The target was a DUF6968 domain-containing protein from Nocardia, or possibly one domain of it.

Target sequence: MTSIDLNDYGEFGDPIATRELISGETGGPVVVDIGAPRPHPAGWVCPYRITGIGSEPITRGVPGVDSMQALQDAVLIVGDVLASTGHPVTFHGGEPGLRRLSDR

Starting nanobody, numbered sequentially along the chain: EVQLVESGGGLVQPGGSLRLSCVGSGRYTFPPYMGWYRQAPGQEPEFLARILGLSFIEYADSVKGRFTISRDLAKSTVYLQMDYLKPEDTAVYYCNAETADGSEEAWGQGTQVTVSS

The predicted pose of the binder on its target:
Amino acid sequence: MTSIDLNDYGEFGDPIATRELISGETGGPVVVDIGAPRPHPAGWVCPYRITGIGSEPITRGVPGVDSMQALQDAVLIVGDVLASTGHPVTFHGGEPGLRRLSDR
Amino acid sequence: EVQLVESGGGLVQPGGSLRLSCVGSGRYTFPPYMGWYRQAPGQEPEFLARILGLSFIEYADSVKGRFTISRDLAKSTVYLQMDYLKPEDTAVYYCNAETADGSEEAWGQGTQVTVSS
């Protein structure tokens, strides 16, 4: 396994995009953030962060050869990450509205 | 229960080709982080190729140009196309994946590839 550390992106910073969801388990907020793409030893990385599921945020850098690829891939992946937790969420009373590659 | 299943190994002559498949199930149906490794008897595991996220692909220098990783998202399958095989490629080949949120990691059972005349 290579030693690329995808979580080594520094501070998350101000998100460039956010979706606020409601937990079906607690009624509290579940927030999905996309951070700004930034340089990284792997080329570029675009972090995402999901808060409100469990005691710790779910966060990971998504790599790309340039900032566009990193961003596109992060937006496409985060829906599947959220779904993989099995945590029920709603957006304005309906589906989360995040694309899921597993549904293609 | 086995969550990643490799197939496509076998006996092939030098210069030949094989395509390995790795099918994910359960929490590995959509594995944004998947890769291929191999291990020959008495040696350390060797990284070969991986897909990170959707589009970021890395290859080990030893196989670059001969091996190609790809995926079919609809089938939950990652492939390793191996061309111009050499006796030195003889090993058990394993796929590896992380869960979509990166919290866990799984390995397949391995598939034997033997390159011999």
């Amino acid at each position: 396994m290579t030693s690329i550390d995808l979580n080594d992106y520094g501070e998350f910073g101000d998100p460039i995009a956010t979706r606020e969801l409601i937990s079906g388990e607690t009624g509290g907020p579940v927030v999905v953030d996309i951070g700004a793409p930034r340089p990284h030893p792997a080329g570029w990385v675009c972090p995402y962060r999901i808060t409100g599921i469990g005691s710790e945020p779910i966060t990971r850098g998504v790599p790309g050869v340039d900032s566009m690829q990193a961003l596109q891939d992060a937006v496409l992946i985060v829906g599947d990450v959220l779904a993989s937790t099995g945590h029920p969420v709603t957006f304005h009373g309906g589906e989360p509205g995040l694309r899921r590659l597993s549904d293609r | 229960e086995v969550q990643l299943v490799e197939s496509g190994g076998g006996l092939v002559q030098p210069g030949g080709s094989l395509r390995l498949s790795c099918v994910g199930s359960g929490r590995y149906t959509f594995p944004p982080y998947m890769g291929w490794y191999r291990q020959a008897p008495g040696q350390e595991p060797e990284f070969l190729a991986r897909i990170l996220g959707l589009s970021f692909i890395e290859y080990a220098d030893s196989v670059k140009g001969r091996f190609t990783i790809s995926r079919d998202l609809a089938k939950s399958t990652v492939y390793l196309q191996m061309d111009y095989l050499k006796p030195e490629d003889t090993a058990v080949y394993y796929c590896n994946a992380e869960t979509a949120d990166g919290s866990e990691e799984a390995w397949g059972q391995g598939t034997q590839v033997t390159v011999s005349s």

Every structure and outcome here came from a computer model, and these predictions have not been verified by measurement.

The first trial made two mutations in the binder: proline 31 to phenylalanine in CDR1 and phenylalanine 56 to tryptophan in CDR2. Pro31 had no lasting contact, while Phe56 lay against the target's Ala42, Pro63, Gly64 and Val65. Here the pair raised predicted binding, and the variant became the incumbent, the design to beat. Trp56 kept those contacts and added the target's Ile4 and Gly43, whereas Phe31 found no regular partner. The larger ring probably covered this nonpolar patch better, though neither mutation was tested alone.

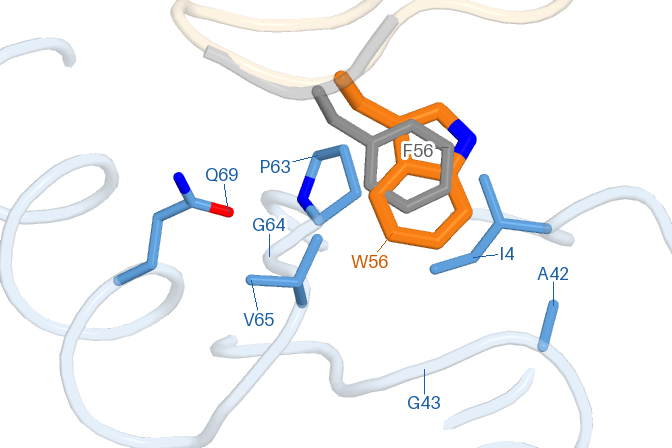
Phenylalanine 56 to tryptophan, with the old side chain gray, the new one orange, and target residues including Ile4, Gly43 and Pro63 blue. Each close-up shows one of several predicted models, with close polar atoms joined by dashes; some don't hold up in repeat predictions, and the text doesn't count them.

Trial two changed leucine 52 to lysine and, in CDR3, alanine 100 to proline. Leu52 touched the target's Leu6; Ala100 touched its Val81 and made a backbone hydrogen bond to its Tyr48. Against the incumbent, predicted binding was judged far worse. No reliable complex emerged. Lysine may have put charge in a greasy spot, or proline may have distorted the loop.

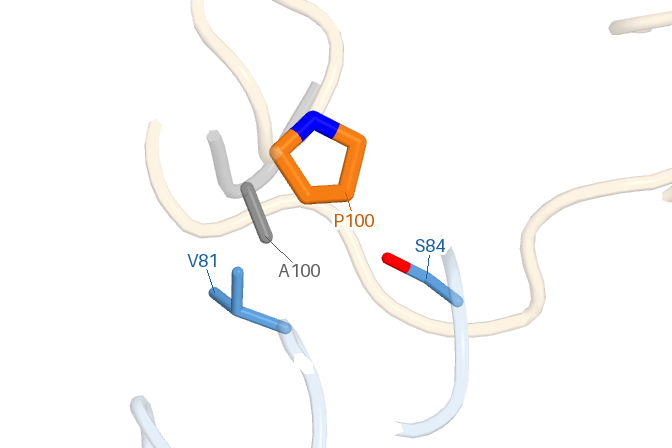
Alanine 100 to proline, with the target's Val81 and Ser84.

Trial three took tyrosine 33 to histidine and serine 55 to methionine. Tyr33 rested on the target's Leu6 and Arg60, while Ser55 touched its Gln69 and hydrogen-bonded to its Asp73. Given these mutations, the model expected diminished binding. His33 retained only Leu6, and Met55 only Gln69. Losing the Arg60 contact or the Asp73 bonds could each have mattered.

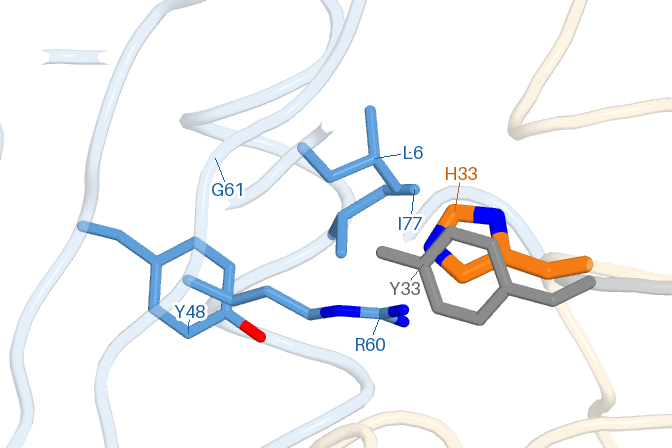
Tyrosine 33 to histidine, near the target's Leu6 and Arg60.

Next came arginine 50 to leucine with aspartate 101 to glutamate. Arg50 hydrogen-bonded to the backbone of the target's Ile4, and Asp101 only grazed its Tyr48, Ile58 and Val81. In the model, this seemed to hurt binding badly. The nanobody could not be placed with confidence. Leucine's side chain cannot donate a hydrogen bond, which may have contributed.

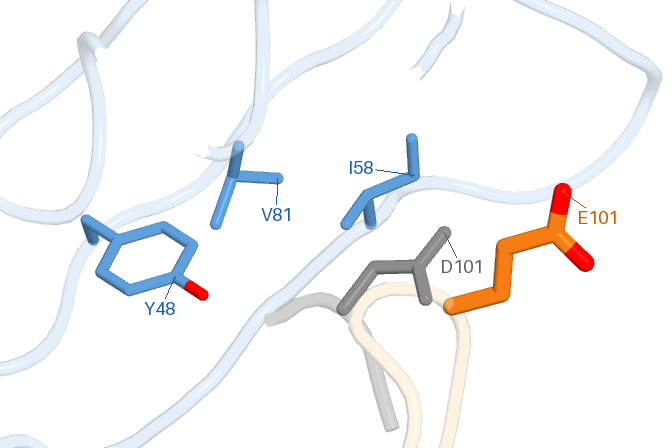
Aspartate 101 to glutamate, with the target's Tyr48, Ile58 and Val81.

Trial five combined tyrosine 28 to lysine, tyrosine 33 to arginine and tryptophan 56 to phenylalanine. The old residues met the target at Ser84, at Leu6 and Arg60, and across the Pro63 patch, respectively. The prediction: a far worse binder. There was no dependable pose to inspect, but Arg33 would plausibly repel the target's Arg60.

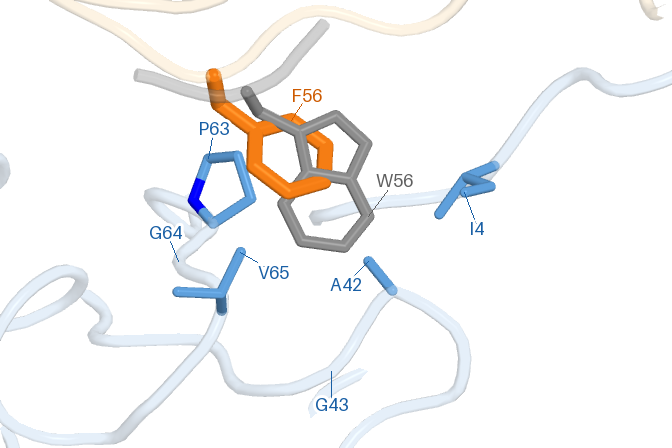
Tryptophan 56 to phenylalanine, with the target's Ile4, Ala42 and Pro63 to Val65.

Trial six changed glycine 53, a CDR2 residue that just brushed the target's Ile77, to proline. This lowered predicted binding. Pro53 settled against Ile77, but the binder's Ser55 lost the target's Gln69, and Trp56 lost Gly43. Stiffening the loop probably cost more than the new contact returned.

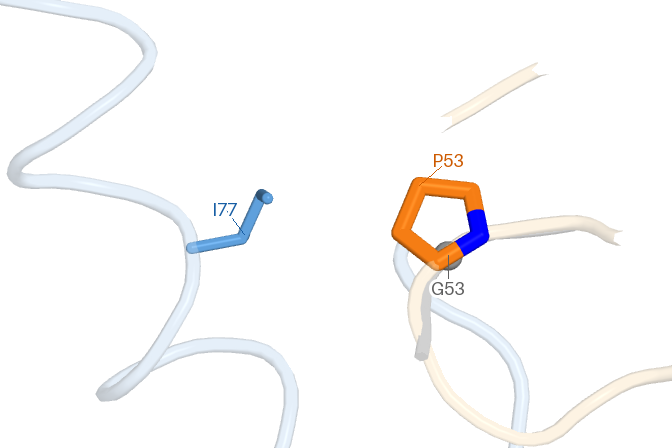
Glycine 53 to proline, beside the target's Ile77.

Trial seven mutated tyrosine 33, still lying against the target's Leu6 and Arg60, to aspartate. Its predicted binding was judged better than the incumbent's, and it took over. Asp33 formed a salt bridge with Arg60, which the binder's Glu98 also engaged. Pairing opposite charges apparently outweighed losing both the ring's packing and the bond from the binder's Ala100 to the target's Tyr48.

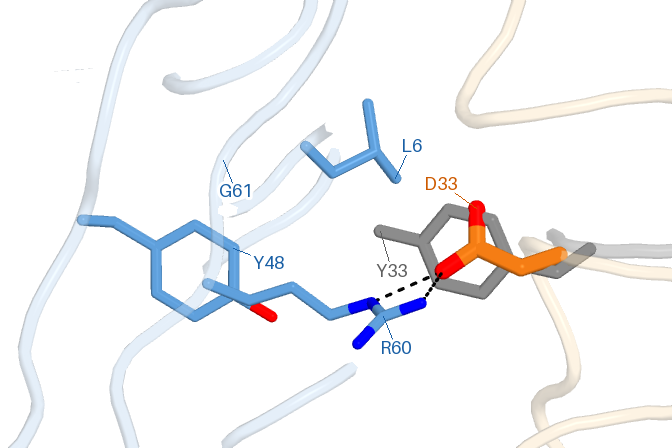
Tyrosine 33 to aspartate, with the target's Leu6, Tyr48 and Arg60.

Trial eight paired aspartate 33 to phenylalanine with glycine 102 to serine. Asp33 held that salt bridge, while Gly102 scarcely reached the target's Arg60. The model expected weaker binding. Phe33 leaned on Leu6 and Arg60 much as tyrosine had, and Ser102 stayed marginal, so the missing charge was the likelier cause.

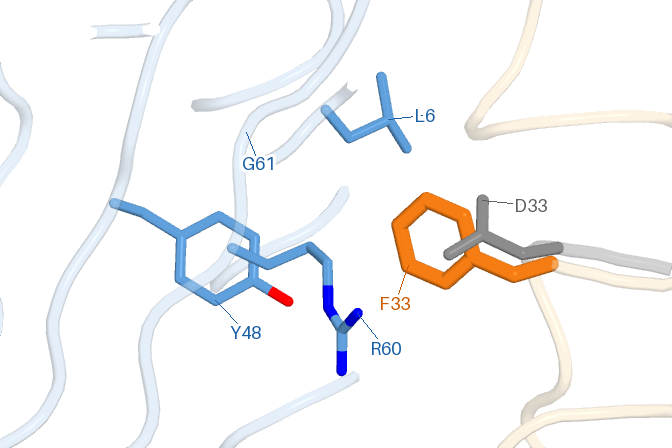
Aspartate 33 to phenylalanine, near the target's Leu6 and Arg60.

Trial nine changed leucine 52 to phenylalanine and tryptophan 56 to valine. Leu52 now touched the target's Leu6 and Pro63, and Trp56 spanned its broad patch. These mutations seemed to hurt modelled binding severely. Val56 reached only Pro63 and Gly64, while Phe52 met the target's Thr2, Ile4 and Leu6. The binder's Arg50 and Glu58 both lost their bonds to the Ile4 backbone. Reduced coverage and a disturbed target N-terminus probably both counted.

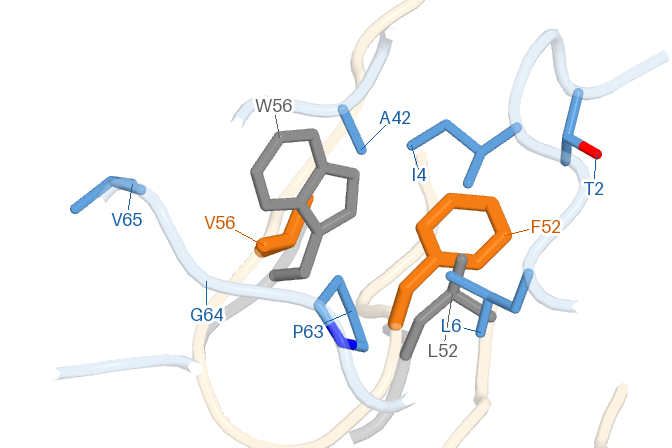
Tryptophan 56 to valine and leucine 52 to phenylalanine, with the target's Ile4, Leu6 and Pro63.

Trial ten took glutamate 58 to glutamine. This CDR2 residue hydrogen-bonded to the target's Ser3 and to the backbone of Ile4. The forecast: a worse binder. Gln58 held no lasting contact, and the binder's Arg50 also let go of Ile4. New hydrogen bonds elsewhere did not compensate. Since the two side chains are similar in size, the carboxylate itself seemed to organize this polar network.

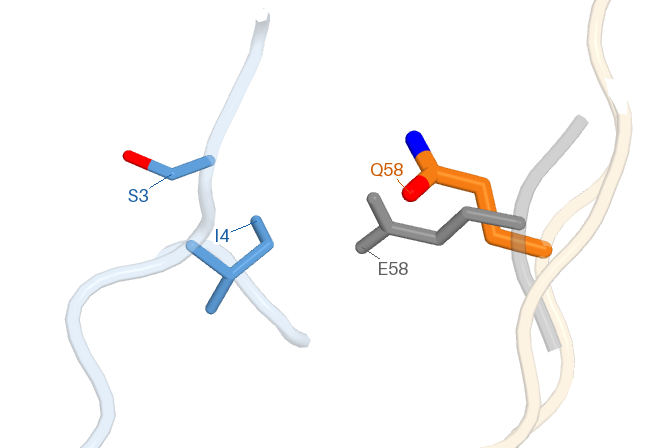
Glutamate 58 to glutamine, with the target's Ser3 and Ile4.

Trial eleven made phenylalanine 30 to alanine and glycine 102 to tyrosine. Phe30 sat on the target's helical Ile77, Asp80 and Val81, and Gly102 skimmed its Arg60. Here predicted binding fell. Ala30 barely reached Asp80, Tyr102 rested against Arg60, and the binder's Arg50 lost its Ile4 bond. The added ring apparently could not make up for uncovering the helix.

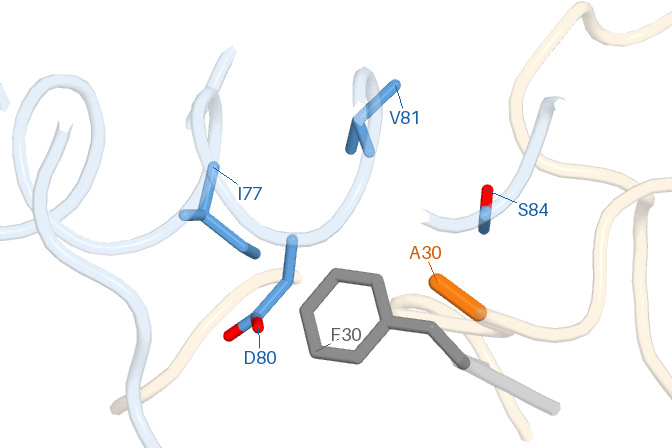
Phenylalanine 30 to alanine, with the target's Ile77, Asp80 and Val81.

Trial twelve combined phenylalanine 30 to leucine, arginine 50 to lysine and serine 55 to isoleucine. The originals engaged the target's Ile77 helix, its Ile4 backbone, and its Gln69 and Asp73, respectively. Beside the incumbent, predicted binding was rated far worse. No trustworthy pose resulted. Isoleucine lacks serine's hydroxyl, and even the two conservative swaps may have spoiled the fit.

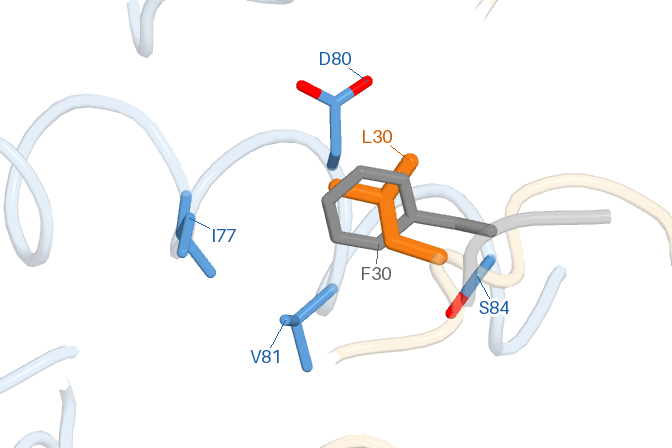
Phenylalanine 30 to leucine, overlaid on the incumbent's pose near the target's Ile77 and Val81.

Trial thirteen changed proline 32 to alanine, aspartate 33 to arginine and tryptophan 56 to phenylalanine. Pro32 brushed the target's Ile77, Asp33 paired with its Arg60, and Trp56 covered the Pro63 patch. The model expected greatly diminished binding, and offered no convincing complex. Reversing the charge opposite Arg60 was the natural suspect, since the starting design had accommodated Phe56.

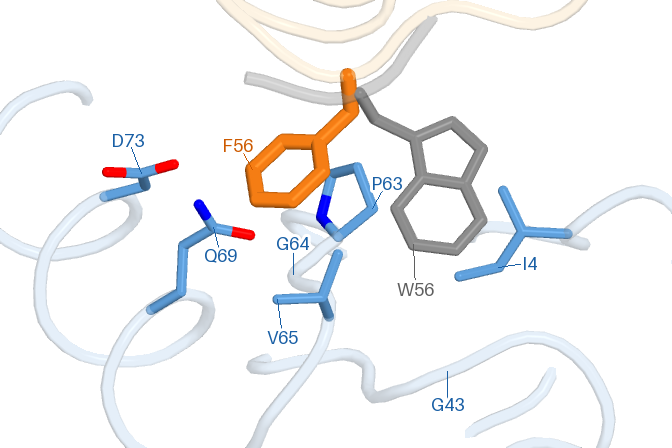
Tryptophan 56 to phenylalanine, overlaid on the incumbent's pose near the target's Ile4, Pro63 and Val65.

Trial fourteen brought phenylalanine 30 to serine, arginine 50 to serine and glutamate 58 to tyrosine. Phe30 covered the target's Ile77 helix, while the other two held its N-terminal segment. The combination appeared very damaging to predicted binding. The nanobody shifted, both serines made only glancing contacts, and Tyr58 lay against the target's Thr2. The binder's Glu98 also lost its salt bridge. Releasing two anchoring sites probably let the interface slide.

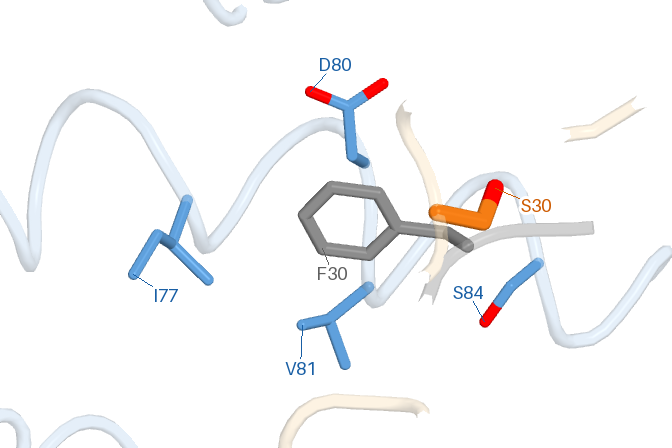
Phenylalanine 30 to serine, with the target's Ile77, Asp80, Val81 and Ser84.

Trial fifteen changed only aspartate 33, the partner of the target's Arg60, to glycine. The computed verdict: a far worse binder. Gly33 kept no consistent contact. With neither a charge nor a ring, the position presumably offered Arg60 nothing, and glycine may also have loosened the loop.

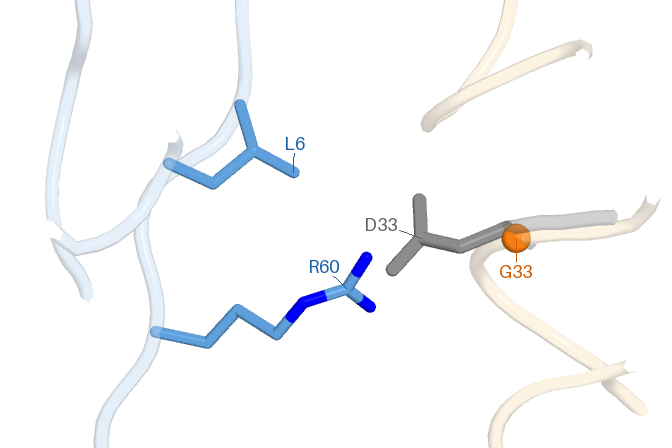
Aspartate 33 to glycine, with the target's Leu6 and Arg60.

Trial sixteen joined leucine 52 to phenylalanine with aspartate 101 to asparagine. Leu52 touched the target's Leu6 and Pro63, and Asp101 now touched its Ile58. This pair reduced predicted binding. Asn101 kept Ile58, and Phe52 added the target's Val62 and Ile77. However, the binder's Leu54 lost the target's Asp73 and Leu76, and Phe30 lost Val81. The bulkier ring may have pushed these residues off the helix.

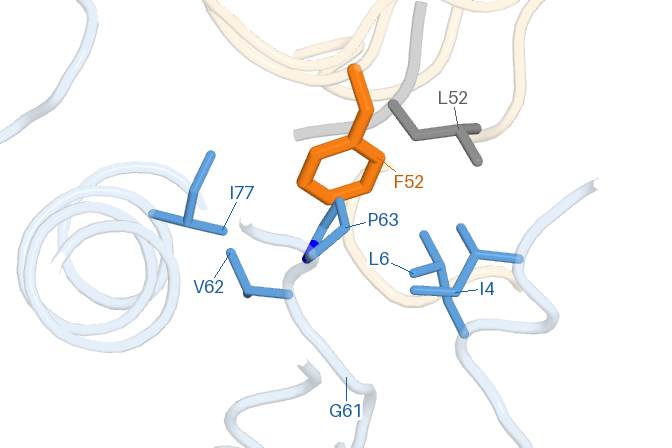
Leucine 52 to phenylalanine, among the target's Leu6, Val62, Pro63 and Ile77.

Trial seventeen changed tryptophan 56 to phenylalanine and glutamate 58 to glutamine. Both originals contacted the target's Ile4, through packing and a backbone hydrogen bond, respectively. Predicted binding was judged far below the incumbent's. Phe56 no longer reached Ile4 or Gly43, Gln58 made only faint contacts, and the binder's Arg50 lost its bond. The drop exceeded that for Gln58 alone, suggesting that tryptophan's extra reach mattered.

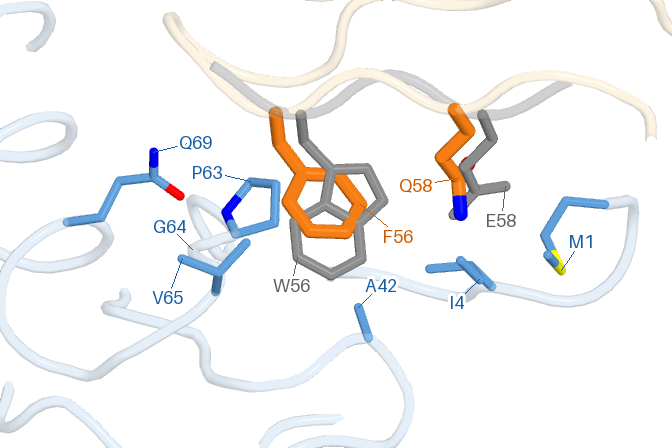
Tryptophan 56 to phenylalanine and glutamate 58 to glutamine, with the target's Met1, Ile4 and Pro63.

Trial eighteen combined aspartate 33 to serine, serine 55 to tyrosine and glutamate 98 to glutamine. Both acids formed salt bridges with the target's Arg60, and Ser55 met its Gln69 and Asp73. Given these mutations, the model anticipated much weaker binding. No pose was credible. Arg60 had lost both charged partners, and tyrosine may have been too large for serine's place.

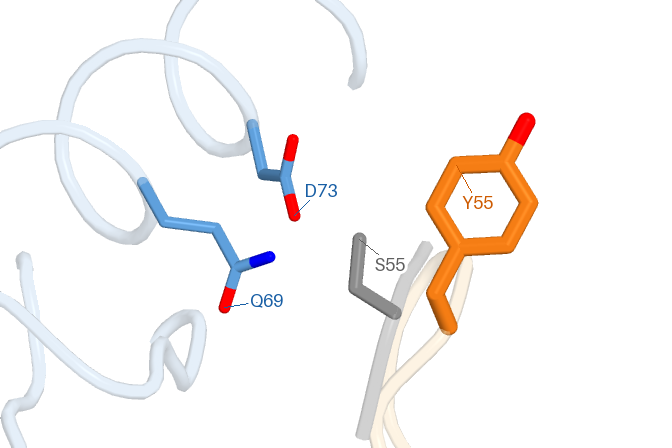
Serine 55 to tyrosine, overlaid on the incumbent's pose near the target's Gln69 and Asp73.

Trial nineteen made tyrosine 28 to serine, aspartate 101 to leucine and glycine 102 to histidine. Tyr28 touched the target's Ser84, Asp101 touched its Ile58, and Gly102 grazed its Arg60. The set seemed to help predicted binding, and the variant became the incumbent. The binder's Leu101 nestled against the target's Ile58, Ser84 and Thr85, while Ser28 barely met Ser84 and His102 had no regular partner. A nonpolar side chain plausibly suited Ile58 better than a charge, though no variant isolated that mutation.

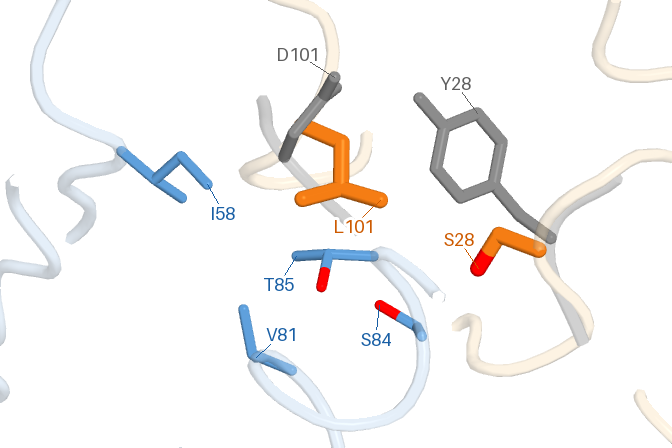
Aspartate 101 to leucine and tyrosine 28 to serine, with the target's Ile58, Val81, Ser84 and Thr85.

That variant was the best overall, with a confidently modelled interface and far better predicted binding than the start. It carried Ser28, Phe31, Asp33, Trp56, Leu101 and His102.

Final sequence: EVQLVESGGGLVQPGGSLRLSCVGSGRSTFFPDMGWYRQAPGQEPEFLARILGLSWIEYADSVKGRFTISRDLAKSTVYLQMDYLKPEDTAVYYCNAETALHSEEAWGQGTQVTVSS

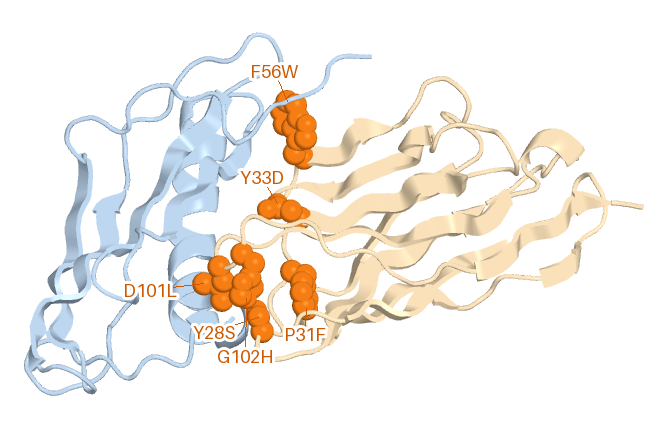
The whole final complex, with the target pale blue, the binder pale orange, and side chains that differ from the start as orange spheres.

Overall, the predictions favored a binder with acidic side chains at positions 33 and 98, facing the target's Arg60, and with Arg50 and Glu58 holding the target's Ser3 and Ile4 backbone. They also favored broad nonpolar coverage: the binder's Trp56 on the Pro63 patch, its Phe30 and Leu54 on the helix around Ile77, and probably its Leu101 against Ile58. The best designs kept a small polar residue at binder position 55, near the target's Gln69 and Asp73, and a modestly sized leucine at 52.

The clearest things to avoid were stripping the side chain from position 33, neutralizing Glu58 and putting proline at 53. With less certainty, because they came in combinations, the predictions also disfavored a positive charge at 33, smaller residues at 30 or 56, replacing Arg50, and extra bulk at 52 or 55.